Biochemist: The target is a tetratricopeptide repeat protein from Leptospira: MCEVKGDLIGAIHHRCREIDFLKTLFSLPEYPKLAMVGDHSDLVDRLILLAILYKNIGSFRQAIDCLEEAKVVAKRKRFRFPAKDLLSDLRWNSAAVQKS

The starting minibinder is: NSKKAENITKEQLVKLIIVFFKRYRSQQERKGQLPSSEILDKLIEVLEDVRSGSVSTAFSKLVDLFEEVGIDEAAAFAEIA

Predicted starting complex, target first:
Amino acid sequence: MCEVKGDLIGAIHHRCREIDFLKTLFSLPEYPKLAMVGDHSDLVDRLILLAILYKNIGSFRQAIDCLEEAKVVAKRKRFRFPAKDLLSDLRWNSAAVQKS
Amino acid sequence: NSKKAENITKEQLVKLIIVFFKRYRSQQERKGQLPSSEILDKLIEVLEDVRSGSVSTAFSKLVDLFEEVGIDEAAAFAEIA
Repeated sequence: MCEVKGDLIGAIHHRCREIDFLKTLFSLPEYPKLAMVGDHSDLVDRLILLAILYKNIGSFRQAIDCLEEAKVVAKRKRFRFPAKDLLSDLRWNSAAVQKS
Repeated sequence: NSKKAENITKEQLVKLIIVFFKRYRSQQERKGQLPSSEILDKLIEVLEDVRSGSVSTAFSKLVDLFEEVGIDEAAAFAEIA
């Protein structure tokens, strides 16, 4: 697993590909016939993991964007958004960084 | 030699793609690694081939992916049967 900043960038790339795969899968007409609600929870979880990676490299805007997208997916699929506190913390930290 | 290549439906192929993704991710997690970007790109290509109706091409690429990452494709076929 990536442990230094360069490794974190590589991890971000890998997470983006996972998310692209899930989005492409969900876009297929055949998928809804095979799907369980848990699959969209997996997308939300991947977006949260990506947000944490962006947070760890200081890219707070991108981290917030990932969590906003995850929140929209959770709302659309009618399940609880599990990262409300993380999103609030990121919004606060982003405001603090902008002021410094 | 690969079973049902000529008769595999889009639905069966999508099921097999989901099995591959879940098993590949689990394999990588046991190694402490993230899924390879190269493997995921190839898997997205398989999904696009399914979307375009190129079922035989998609299936062939998927079989190649099973072999590349060392996941038992026969067991995966049995799972979706």

Structural biologist: All the structures and binding changes we discuss are computed predictions rather than observations.

Biochemist: Does the binder's L40M, L47Y variant still hold onto the target as well as before?

Structural biologist: No, it is predicted to hold on less well. In helix 3, position 40 trades target R17 and E18 for target F21, while Y47 loses target L25. The whole binder shifts, and neither swap can be blamed alone.

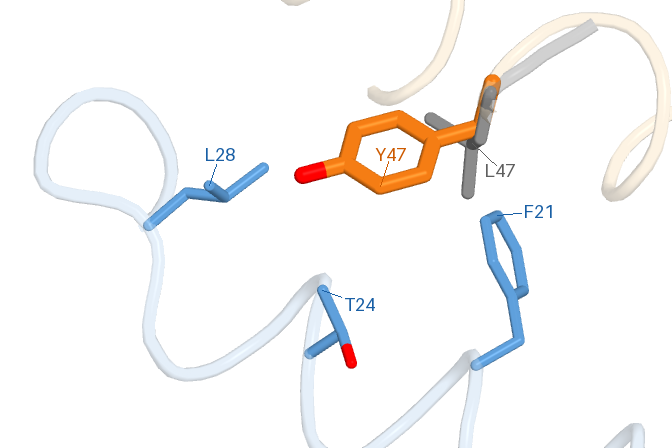
L47Y near target F21, T24 and L28, with the old binder overlaid on the new pose, the old side chain gray, the new orange and target residues blue. Here and below, any dashes link polar atoms that lie close in one sampled model; the text goes by what most predictions agree on, which may be fewer bonds.

Biochemist: Tell me whether I44N leaves binding better or worse than the parent sequence.

Structural biologist: Worse, by prediction. I44 in helix 3 rests against target D20 and F21, whereas asparagine only grazes that ring. A polar amide probably covers it poorly.

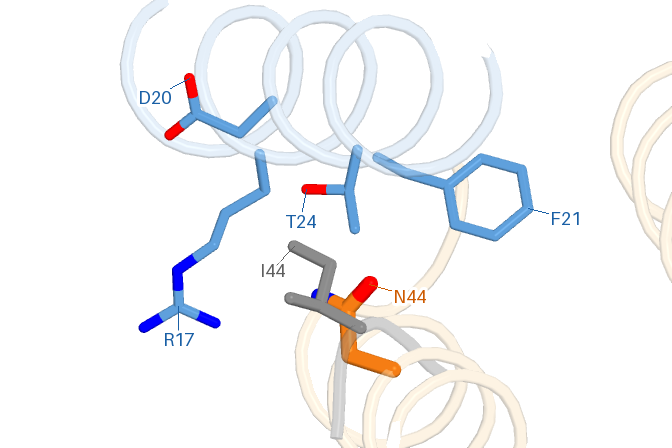
I44N beside target R17, D20, F21 and T24.

Biochemist: True or false: R51L makes a weaker binder.

Structural biologist: True, predicted binding weakens. Leucine keeps this helix 3 position against target L28 but cannot make arginine's hydrogen bond to target S27, which likely explains the loss.

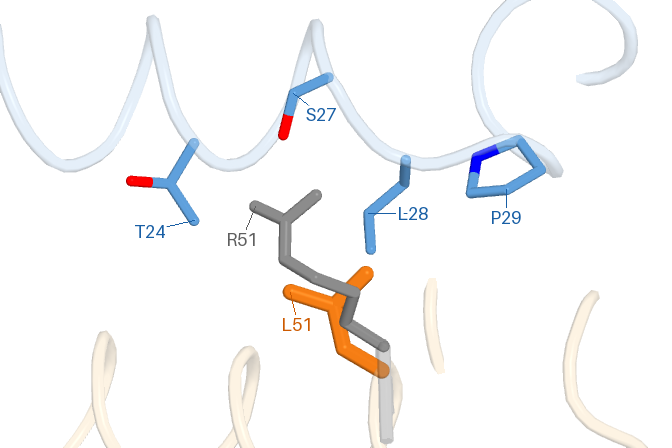
R51L near target S27 and L28.

Biochemist: Does the K10N variant hold on as well as before?

Structural biologist: Yes, about as well in the model. This helix 2 position stays against target E30 and adds a hydrogen bond to it, while binder S37 loses one to target H14. The parent sequence stays unchanged.

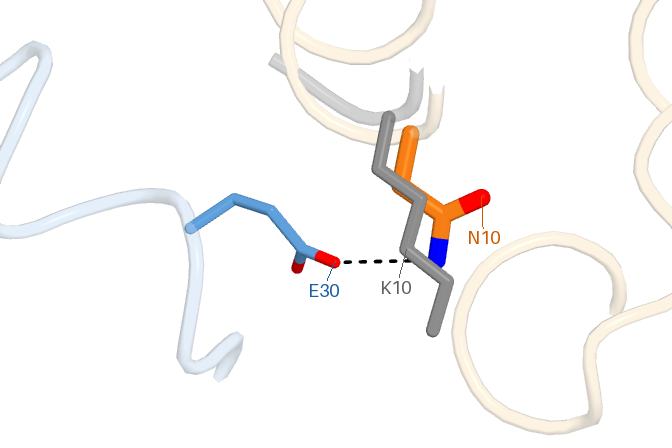
K10N beside target E30.

Biochemist: Do K10Y and E11N together leave binding better or worse?

Structural biologist: Worse, as computed. Y10 still meets target E30, but its neighbour gives up a salt bridge to target K33 and lies against target L34. Binder K15, I18 and S37 also lose contacts, so the cost may be spread out.

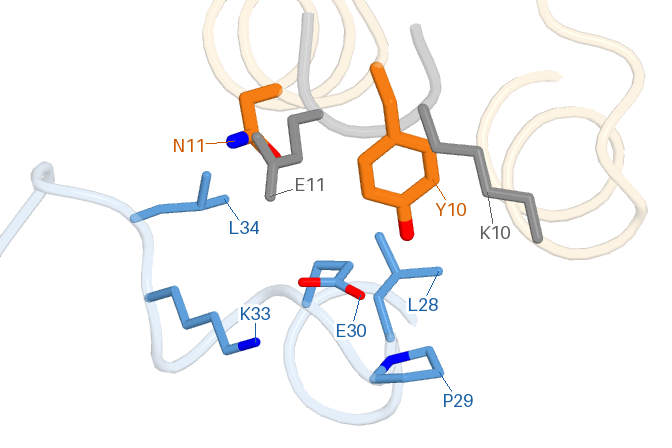
K10Y and E11N near target E30, K33 and L34.

Biochemist: True or false: E11D with I18K weakens binding.

Structural biologist: False, predicted binding strengthens, and both helix 2 swaps enter the parent sequence. D11 keeps the bridge to target K33. K18 loses isoleucine's contact with target Y31 but retains target L25, adding a hydrogen bond to the target's L34 backbone and a salt bridge to its D39. Lysine's greasy stem and charged tip seem well matched here, though no variant isolates it.

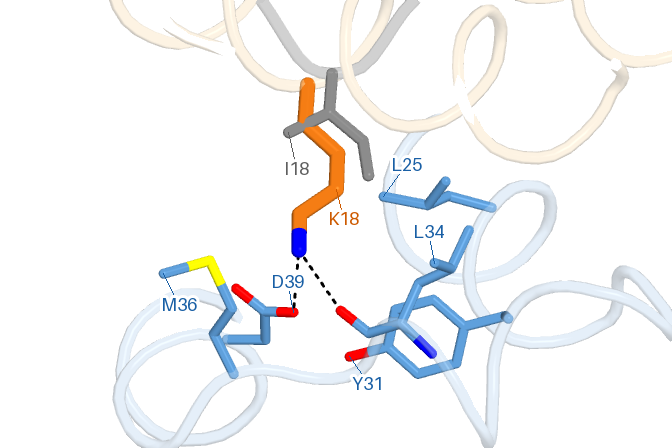
I18K among target L25, Y31, L34 and D39.

Biochemist: Does the L34M, S37A variant still hold on as well?

Structural biologist: Yes, even better by prediction, so both carry forward. In the binder's loop, M34 keeps target A11 and H14 and also reaches R15. In helix 3, A37 keeps the backbone hydrogen bond to target H14 and nestles against target H13, H14 and R17. Closer packing at either site may outweigh binder P35's lost hydrogen bond.

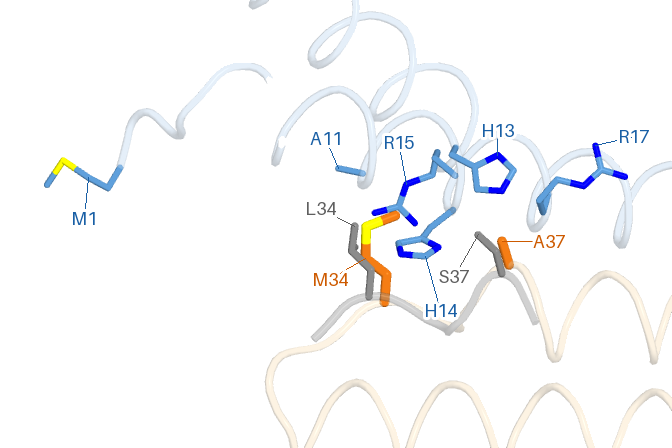
L34M and S37A near target A11, H13, H14, R15 and R17.

Biochemist: Tell me whether P35V with L47F binds better or worse than the parent sequence.

Structural biologist: Far worse, the prediction says. In the parent sequence, loop residue P35 brushes target H14 and E18, and L47 covers target F21, T24 and L25. The variant cannot be placed reliably on the target, so there are no new contacts to explain the drop.

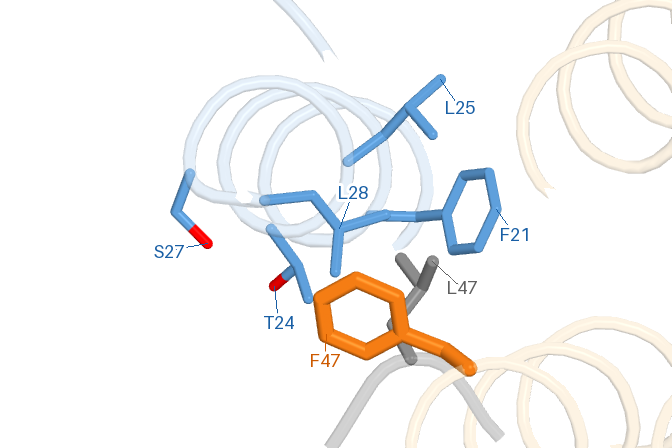
L47F with target F21, T24, L25 and L28.

Biochemist: True or false: V14L makes a weaker binder.

Structural biologist: False; predicted binding barely shifts. Valine in helix 2 touches target L34, and leucine adds target L28 and E30. The extra contact brings no evident benefit, so V14 stays.

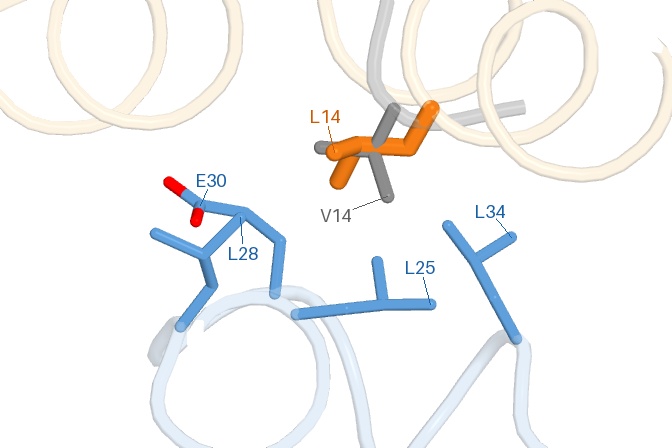
V14L near target L28, E30 and L34.

Biochemist: Does the D11Y, F21V variant keep its hold?

Structural biologist: No, its modelled hold is far weaker. Y11 abandons the bridge to target K33 and meets target L34. The binder's F21, in helix 2, spans target E18, F21 and L22, while valine reaches only target F21. Binder R25 and A37 lose contacts too. Removing the large ring plausibly hurts, but the two effects are not separated.

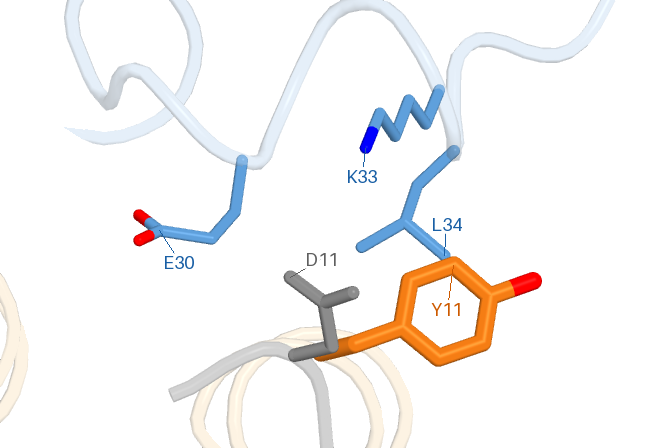
D11Y beside target E30, K33 and L34.

Biochemist: Is binding better or worse with L40A?

Structural biologist: Better, by prediction, and A40 joins the parent sequence. Leucine touches target R17, E18 and F21, and alanine only R17, so the contacts don't explain the gain. Perhaps a smaller side chain lets helix 3 settle more comfortably.

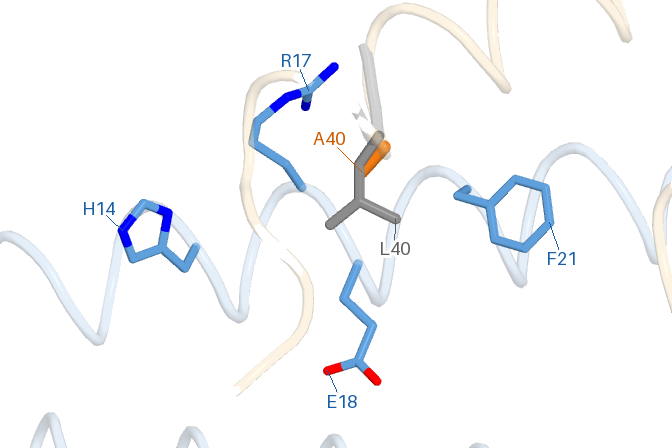
L40A near target R17, E18 and F21.

Biochemist: True or false: I44M weakens binding.

Structural biologist: True, it is expected to weaken. Methionine keeps target D20 and F21 and adds T24, but binder R25 loses its salt bridge to target E18, and the loop's contacts rearrange. Isoleucine's shape may matter alongside its hydrophobicity.

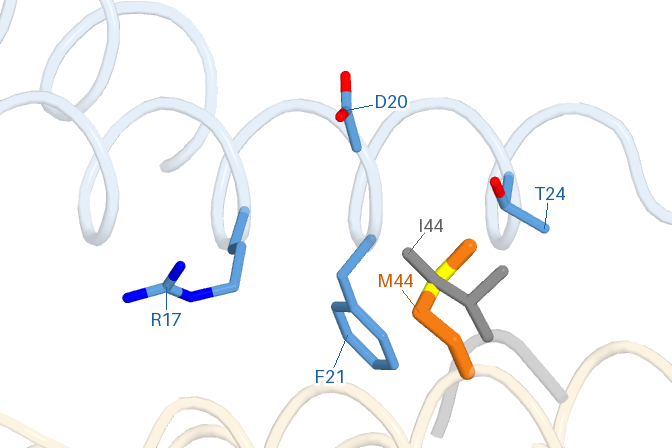
I44M beside target D20, F21 and T24.

Biochemist: Does the D11N variant hold on as well as before?

Structural biologist: Yes, about as well in the prediction. The bridge to target K33 disappears and asparagine only skims the surface, suggesting that this charge pair contributes little. The parent sequence keeps D11.

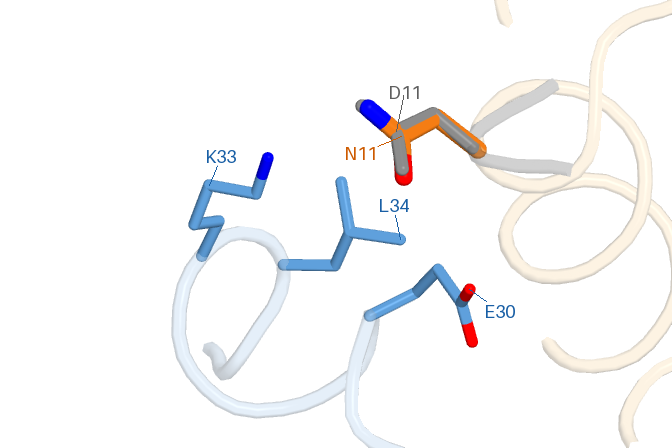
D11N near target E30, K33 and L34.

Biochemist: Tell me whether A37Y leaves binding better or worse.

Structural biologist: Far worse, as modelled. Tyrosine still touches target H13 and R17 but loses target H14, backbone hydrogen bond included. Binder M34 also loses target H14 and R15. The bulky ring probably pries this snug region apart.

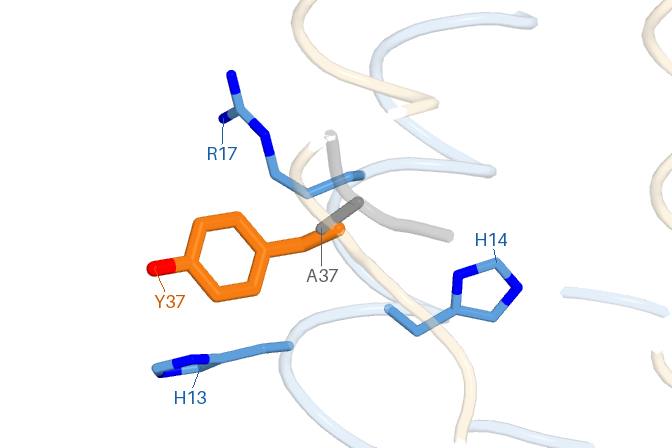
A37Y beside target H13, H14 and R17.

Biochemist: True or false: K10R with I44T makes a weaker binder.

Structural biologist: True, it is predicted to be much weaker. R10 preserves a salt bridge to target E30, whereas T44 loses target D20 and scarcely reaches target F21. Given I44N, I suspect the smaller, more polar threonine, though neither swap is seen alone.

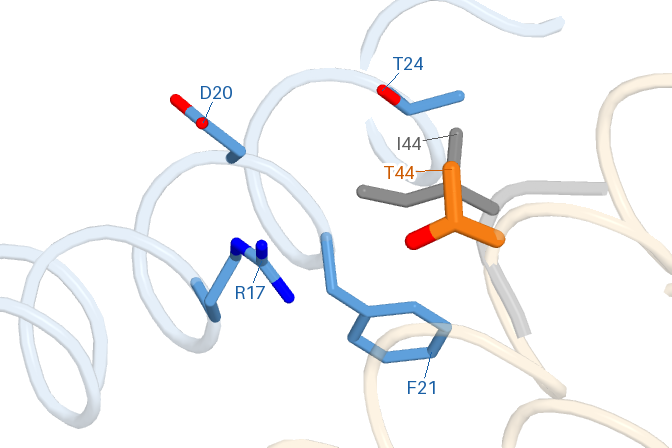
I44T near target R17, D20, F21 and T24.

Biochemist: Does the L43V, L47V variant still hold on as well?

Structural biologist: Yes, computed binding is about equal. Both helix 3 valines keep the leucines' partners. Binder V47 and V50 gain target L28, while binder K18 loses target L25. The smaller pair seems tolerated but is not carried forward.

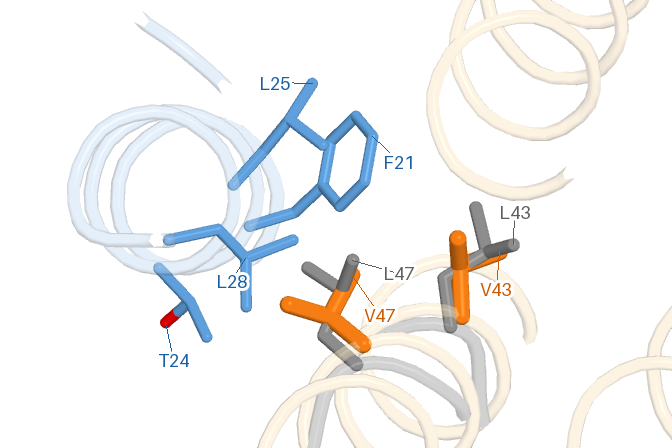
L43V and L47V with target F21, T24, L25 and L28.

Biochemist: Which design comes out best overall?

Structural biologist: The one carrying E11D, I18K, L34M, S37A and L40A, predicted to bind far better than the start: NSKKAENITKDQLVKLIKVFFKRYRSQQERKGQMPSAEIADKLIEVLEDVRSGSVSTAFSKLVDLFEEVGIDEAAAFAEIA

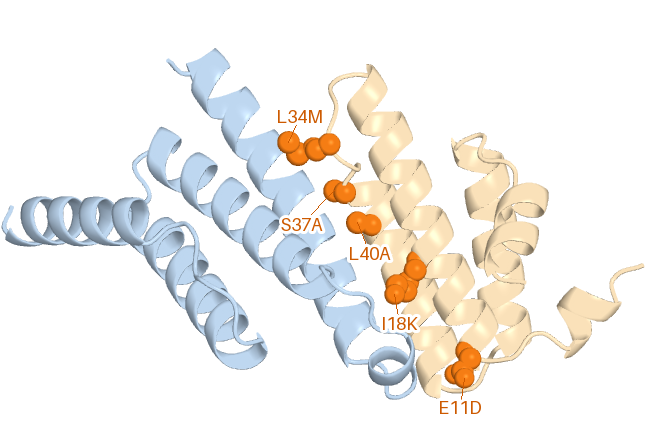
The final complex, with the target pale blue, the binder pale orange and side chains that differ from the start as orange spheres.

Biochemist: So what does this target want from a binder?

Structural biologist: The predictions favor hydrophobic cover for the target's F21, supplied by binder I17, F21, L43, I44 and L47. Position 44 prefers isoleucine to asparagine or methionine, while 43 and 47 together accept valine. Around that core, they favor lysine at 18 reaching target D39 and arginine at 51 bonding to target S27. Near target H14 and R17, they favor small alanines at 37 and 40, alongside methionine at 34.

Binder positions 10, 11 and 14 tolerate modest swaps without gain. The predictions argue against a bulky ring at 37 or a small polar residue at 44. Less certainly, since those swaps come paired with others, they also disfavor aromatics at 47 and shrinking the binder's F21.